Engineer: The target is UDP-N-acetylglucosamine kinase from Eubacteriales: MTKRLITIVGANGVGKTTTSNSLLQMLPNSAYVDADWCRAINPFQFTEATKKTVTDNIFCLFKNYLSCDDIETVIFPYGFHGERKPIYDEVIRRLRDEGIVFAEHIVILKCEYEENKKRSIKDNRDNERIERGMKNTFNFYDELEYPTIDTTFMSPGQVSQKIIELFFR

The starting nanobody, numbered sequentially along its chain, is: EVQLVESGGGLVQAGGSLRLSCAASGFTVSDNNMYWYRQAPGKQRVVVASILSSGIIDYSNSVKGRFTISRDNAKNTVYLQMNSLKPEDTAVYYCARLDLSPGTDTWHWGQGTQVTVSS

Structure prediction before any mutation:
Amino acid sequence: MTKRLITIVGANGVGKTTTSNSLLQMLPNSAYVDADWCRAINPFQFTEATKKTVTDNIFCLFKNYLSCDDIETVIFPYGFHGERKPIYDEVIRRLRDEGIVFAEHIVILKCEYEENKKRSIKDNRDNERIERGMKNTFNFYDELEYPTIDTTFMSPGQVSQKIIELFFR
Amino acid sequence: EVQLVESGGGLVQAGGSLRLSCAASGFTVSDNNMYWYRQAPGKQRVVVASILSSGIIDYSNSVKGRFTISRDNAKNTVYLQMNSLKPEDTAVYYCARLDLSPGTDTWHWGQGTQVTVSS
């Protein structure tokens, strides 16, 4: 039986974390890797050493879960923007080099720009910086050719159901 | 009113079989995601099997090949056929519904039925 890695990507505020938690509850034999815990470093800086450390942390967690007989699905909310994609690509390459067999599934979550802005503003952040960052990230995901789910009017459970329907027969 | 009523639990010797039933009212089982969970003494409640509204079925690895989830839409009932039972299957078994209606995800639980497997 081929194990699954479900990587859920998108801009901040589109519902990656809440969807991943819902998916974890809905799927028997699933595990969740939290990238934020893999990089909880003070001060956090993208240095060659910290990039390597974060890569190693994610790889070790993926390897451990994908090698566990009682785990069939690993859920990974992540971002492909900025310096994040090369880290993910290296993790996937290392898993394959070690002969770990899994199906890689990538899905993009999006929501309408105005709704994503509202969700981000609730965090009491700088509105001008938020708007500029959101526009750049939104454009980045528009150019990717992975399956995409619009979350604007969907609950986390509804999004999770659609992810299951995409990747489970 | 939403209700889930489990039945069919009992005492069985290892290697035996039981069939659990979950009679549902207040909603249509085929339109909903339906689950069996179990809770062993001193343990957390854990998923055993699922049947989604789409018909997708999944099982925990501990019961694959031994347990079968099904539904009878005419009776609005979900079943769990439990074969080759082991003492570690001893638990209270719960039927659960995940309602994905707009606005929020809502879990509904039955009262549970005891399954005891003696060695």

Analyst: Every structure and binding effect discussed here is computed, not measured.

Engineer: The binder's Asn32, in CDR1, has no stable contact with the target. Is N32S likely to reinforce the interaction?

Analyst: Yes, the prediction is a stronger interaction, and this mutant becomes the incumbent. Ser32 makes no lasting contact either, but the binder's Ser54 now rests against target Glu165. The smaller side chain may help indirectly, by letting neighbouring loops settle differently.

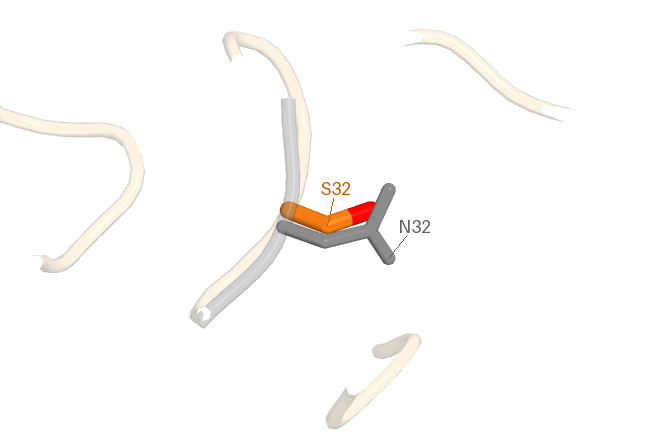
N32S, with no target residue near enough to draw; close-ups show the old side chain in gray, the new in orange and target residues in blue. Throughout, dashed lines are the polar contacts of just the one model drawn; some don't hold up in repeat predictions, and the text doesn't count them.

Engineer: Asp58 in CDR2 lies against target Pro28, while Asp105 in CDR3 hydrogen-bonds to target Ser155 and the Gly157 backbone. True or false: D58N+D105T binds about as well as the incumbent?

Analyst: False; predicted binding is far worse. The mutant has no reliable placement on the target, so its contacts are unknown. Aspartate probably suits the start of the target helix near Gly157, where backbone amides welcome negative charge, but either mutation could be responsible.

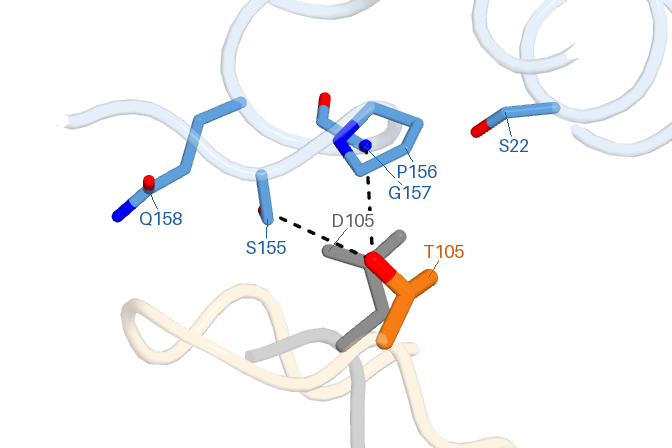
D105T beside target Ser155, Pro156, Gly157 and Gln158.

Engineer: Leu100 in CDR3 touches target Gly157 and Gln161, and its backbone hydrogen-bonds to Gln158. Suppose someone swaps in L100T. Is that an upgrade?

Analyst: No, a predicted downgrade. Thr100 keeps the backbone bond and sits against target Gly157 and Gln158, but no longer reaches Gln161. A shorter, more polar side chain probably covers this helix less well.

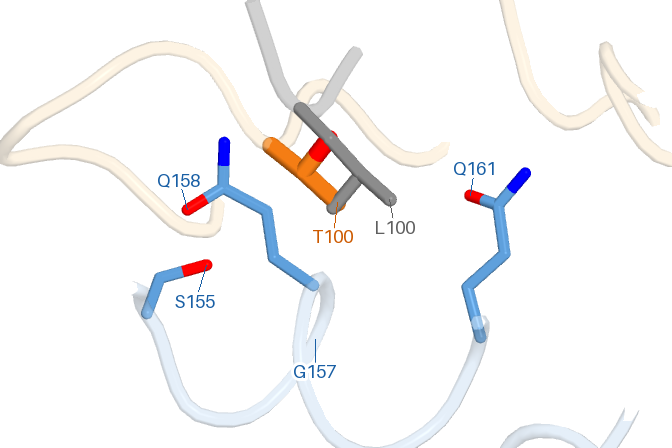
L100T with target Gly157, Gln158 and Gln161.

Engineer: Leu52 in CDR2 leans on target Ile164, and the binder's Asp105 bonds to target Ser155 and Gly157. If L52N+D105N is the only difference from the incumbent, does binding stay the same?

Analyst: No, it is expected to fall sharply, and no dependable bound arrangement emerges. The pair puts a polar group beside a hydrophobic target residue and removes the charge at binder position 105. Either could plausibly hurt.

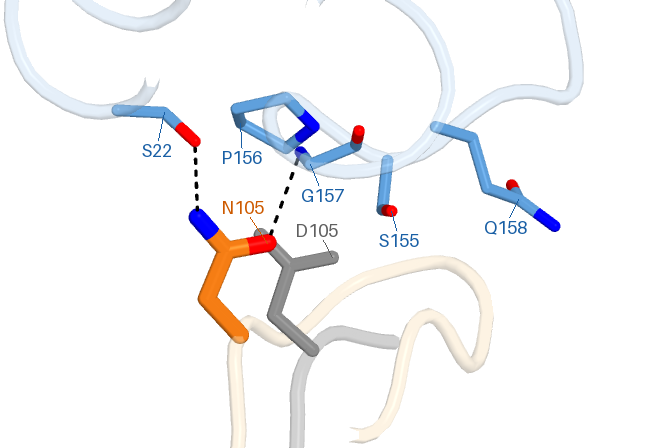
D105N near target Ser22, Ser155 and Gly157.

Engineer: Ser54 in CDR2 touches target Glu165. Is S54R+D105H, which also replaces the partner of target Ser155 and Gly157, likely to reinforce the interaction?

Analyst: No, it is predicted to undermine it badly, leaving the binding position uncertain. Arginine near glutamate looks attractive, but nothing here establishes a salt bridge. Its bulk may be unwelcome, or histidine may be a poor substitute for aspartate.

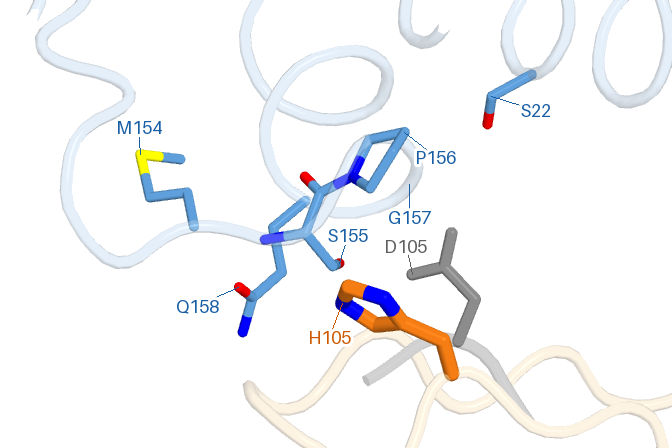
D105H, with the mutant overlaid on the incumbent's pose, near target Met154, Ser155 and Gly157.

Engineer: Tyr35 in CDR1 contacts target Met26, and Trp107 in CDR3 contacts target Gln25. Claim: Y35F+W107H and the incumbent bind about equally. True or false?

Analyst: False; the mutant is modelled as much weaker, with no trustworthy docking. One mutation removes a hydroxyl and the other shrinks a broad aromatic surface. That may loosen the fit against this target helix, though their effects cannot be separated.

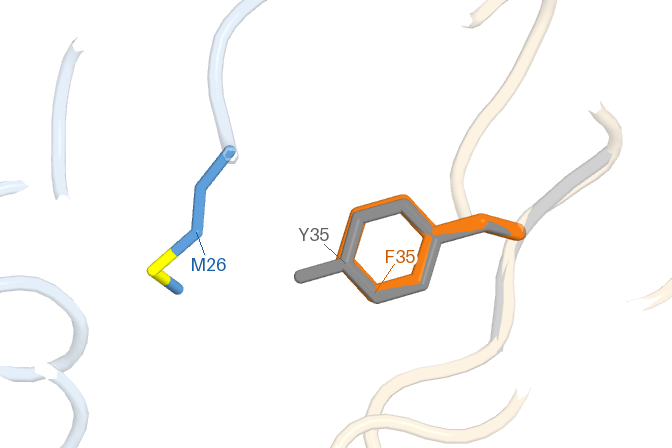
Y35F beside target Met26, with the mutant superimposed on the incumbent's pose.

Engineer: In CDR3, Leu100 covers target Gly157 and Gln161, while Gly103 only grazes target Ser155 and Gln158. Would L100I+G103N be an upgrade?

Analyst: No, a large computed downgrade, with a complex too uncertain to read. Isoleucine branches closer to the backbone than leucine, and asparagine allows less backbone freedom than glycine, so either might distort the loop.

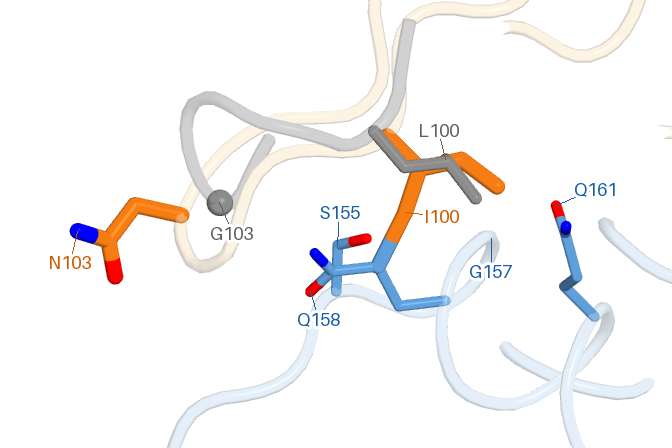
L100I+G103N with target Ser155, Gly157, Gln158 and Gln161.

Engineer: Back to the binder's Ser54, against target Glu165. With S54Y as the only difference, does binding remain the same?

Analyst: No, predicted binding drops steeply, and the nanobody finds no convincing position. This time a single mutation is responsible. A large ring probably does not fit where serine does.

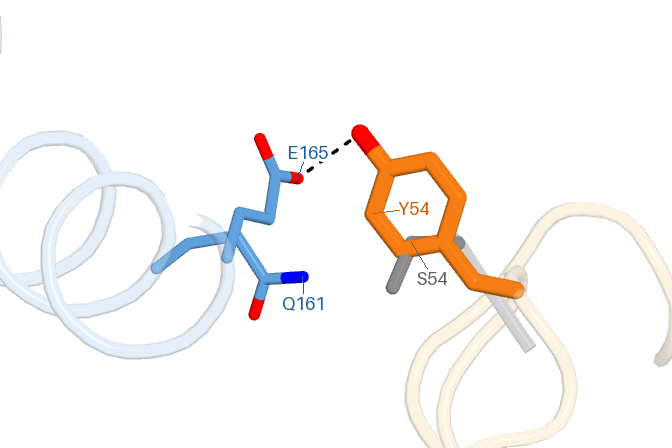
S54Y next to target Gln161 and Glu165.

Engineer: The binder's Asp58 touches target Pro28, and its Asp105 bonds to target Ser155 and Gly157. Is D58V+D105E likely to strengthen the interaction?

Analyst: No, it is expected to weaken it. Val58 still touches Pro28, and Glu105 keeps the Gly157 backbone bond but loses Ser155. The binder's Leu100 gains contact with target Met26, while its framework Asn61 loses hydrogen bonds to target Asn29 and contact with Glu72. Glutamate preserves the charge but may be too long, and valine could also contribute to the loss.

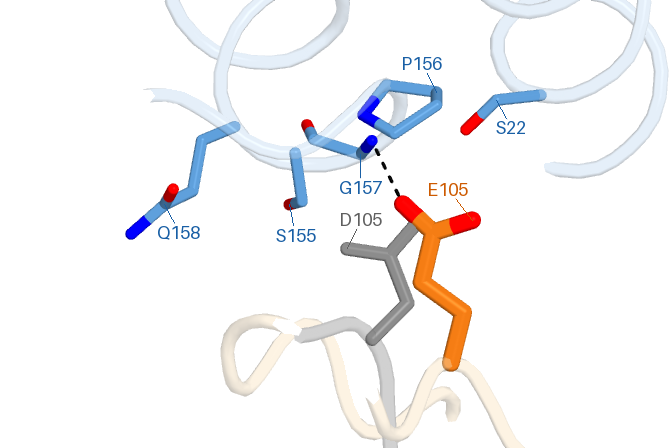
D105E alongside target Ser155, Pro156 and Gly157.

Engineer: D58F+T106I changes that same neighbour of target Pro28, plus CDR3's Thr106, which has no persistent target contact. True or false: it binds about as well as the incumbent?

Analyst: False; it is predicted to bind far better and becomes the incumbent, retaining N32S. Phe58 reaches target Leu27, Pro28, Ile164 and Phe168, a hydrophobic patch that should suit an aromatic ring better than a carboxylate. The binder's Asn61 gains a hydrogen bond to the backbone of target Asp70 and loses contact with Glu72. Ile106 makes no regular contact, so phenylalanine is the likelier cause, although the pair does not prove it.

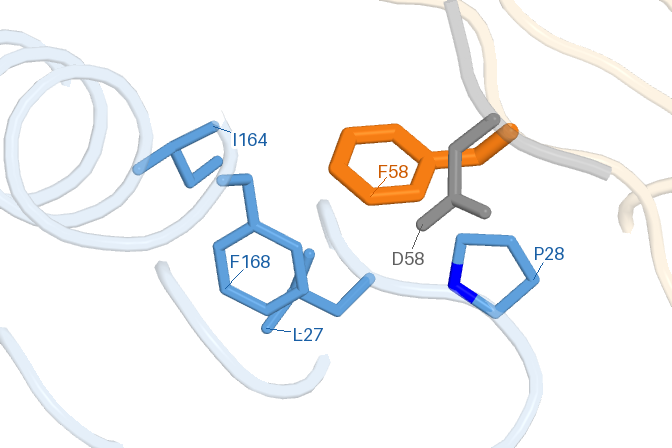
D58F among target Leu27, Pro28, Ile164 and Phe168.

Engineer: Now the binder's Phe58 covers that patch, and its Asp105 still bonds to target Ser155 and Gly157. Suppose someone swaps in F58L+D105T. An upgrade?

Analyst: No, a major predicted downgrade. Leu58 retains target Pro28 and Phe168 but gives up Leu27 and Ile164, while Thr105 merely brushes Ser155 and Gly157. Reduced hydrophobic coverage and lost hydrogen bonds may both matter.

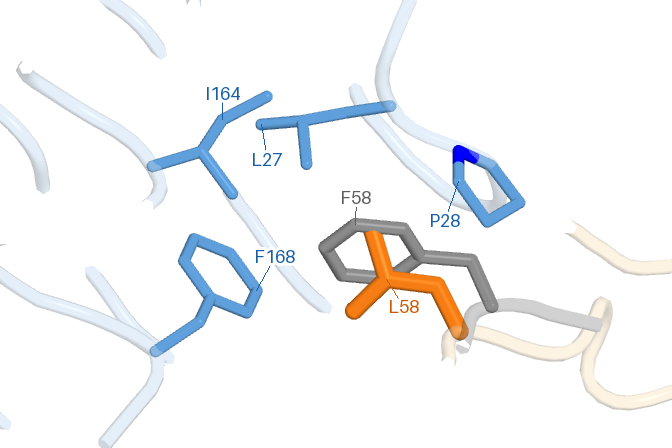
F58L with target Leu27, Pro28, Ile164 and Phe168.

Engineer: Asn33 in CDR1 hydrogen-bonds to target Gln161. If N33S is the only change, does binding hold steady?

Analyst: No, computed binding decreases greatly. Yet Ser33 still hydrogen-bonds to Gln161, so the contacts do not explain the loss.

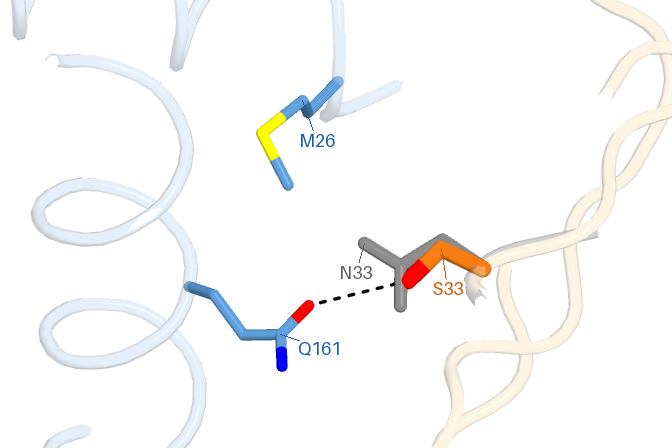
N33S near target Met26 and Gln161.

Engineer: Is S54T, at the CDR2 serine touching target Glu165, likely to reinforce the interaction?

Analyst: No, the prediction leaves it about as it is, so the incumbent keeps serine. Thr54 maintains the contact with Glu165, though the binder's Ile56 loses its own. Set beside the tyrosine result, this suggests the position tolerates small side chains.

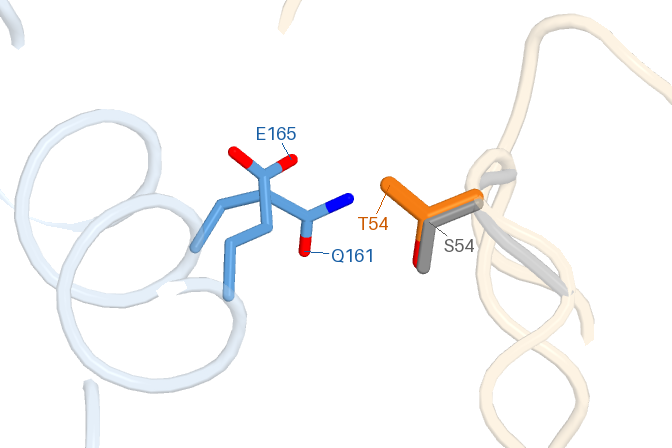
S54T beside target Gln161 and Glu165.

Engineer: The binder's Phe58 spans target Leu27, Pro28, Ile164 and Phe168. Claim: the F58S mutant and the incumbent bind about equally. True or false?

Analyst: False; modelled binding is far worse. Ser58 touches only Pro28. The binder's Ile56 loses target Glu165, and its Asn61 loses hydrogen bonds to target Asn29. Its Tyr35 gains contact with target Met26 and a hydrogen bond to that residue's backbone, without making up the difference. Since the binder still carries Ile106, this supports a substantial role for the ring itself.

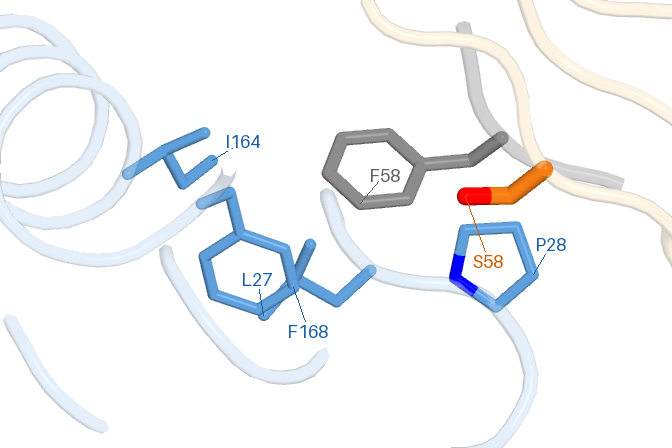
F58S facing target Leu27, Pro28, Ile164 and Phe168.

Engineer: The binder's Asn33 bonds to target Gln161, and its Trp107 lies against target Gln25. Would N33E+W107I be an upgrade?

Analyst: No, a severe predicted downgrade, with no credible bound arrangement. The added length and charge at 33 or the lost aromatic surface at 107 could be responsible, but neither is isolated.

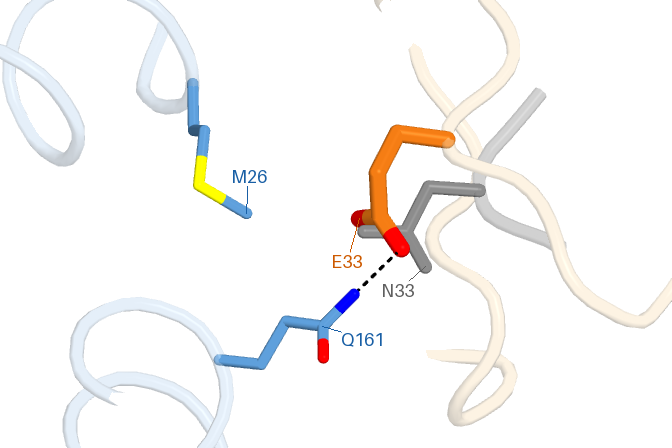
N33E with target Met26 and Gln161.

Engineer: Which design is best overall?

Analyst: N32S+D58F+T106I, predicted to bind far better than the start, with moderate confidence in its interface. Its sequence is: EVQLVESGGGLVQAGGSLRLSCAASGFTVSDSNMYWYRQAPGKQRVVVASILSSGIIFYSNSVKGRFTISRDNAKNTVYLQMNSLKPEDTAVYYCARLDLSPGTDIWHWGQGTQVTVSS

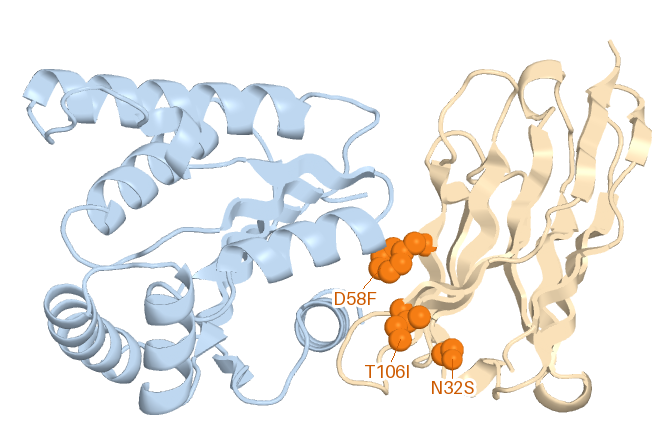
The final complex, with the target pale blue, the binder pale orange and the side chains changed by N32S+D58F+T106I as orange spheres.

Engineer: What does this target want from a binder?

Analyst: The predictions favor a large hydrophobic side chain at binder position 58, with phenylalanine the best of those tried, bridging target Leu27, Pro28, Ile164 and Phe168. They also favor keeping the binder's Leu100 against target Gly157, Gln158 and Gln161, and its Asn33 bonded to Gln161. Binder position 54 does best small, as serine or threonine, and serine at 32 seems to help indirectly.

The binder's Asp105 looks worth keeping for its bonds to target Ser155 and Gly157: every replacement fares worse, though always alongside another mutation. The same caution applies to its Leu52 on target Ile164, its Trp107 on target Gln25, and its Tyr35 and Gly103. The binder's Ser53, Tyr59 and Asn61 add hydrogen bonds whose importance is untested.

The predictions argue against bulk at binder position 54, a small polar residue at 58, and assuming that a substitution is harmless because it preserves a hydrogen bond.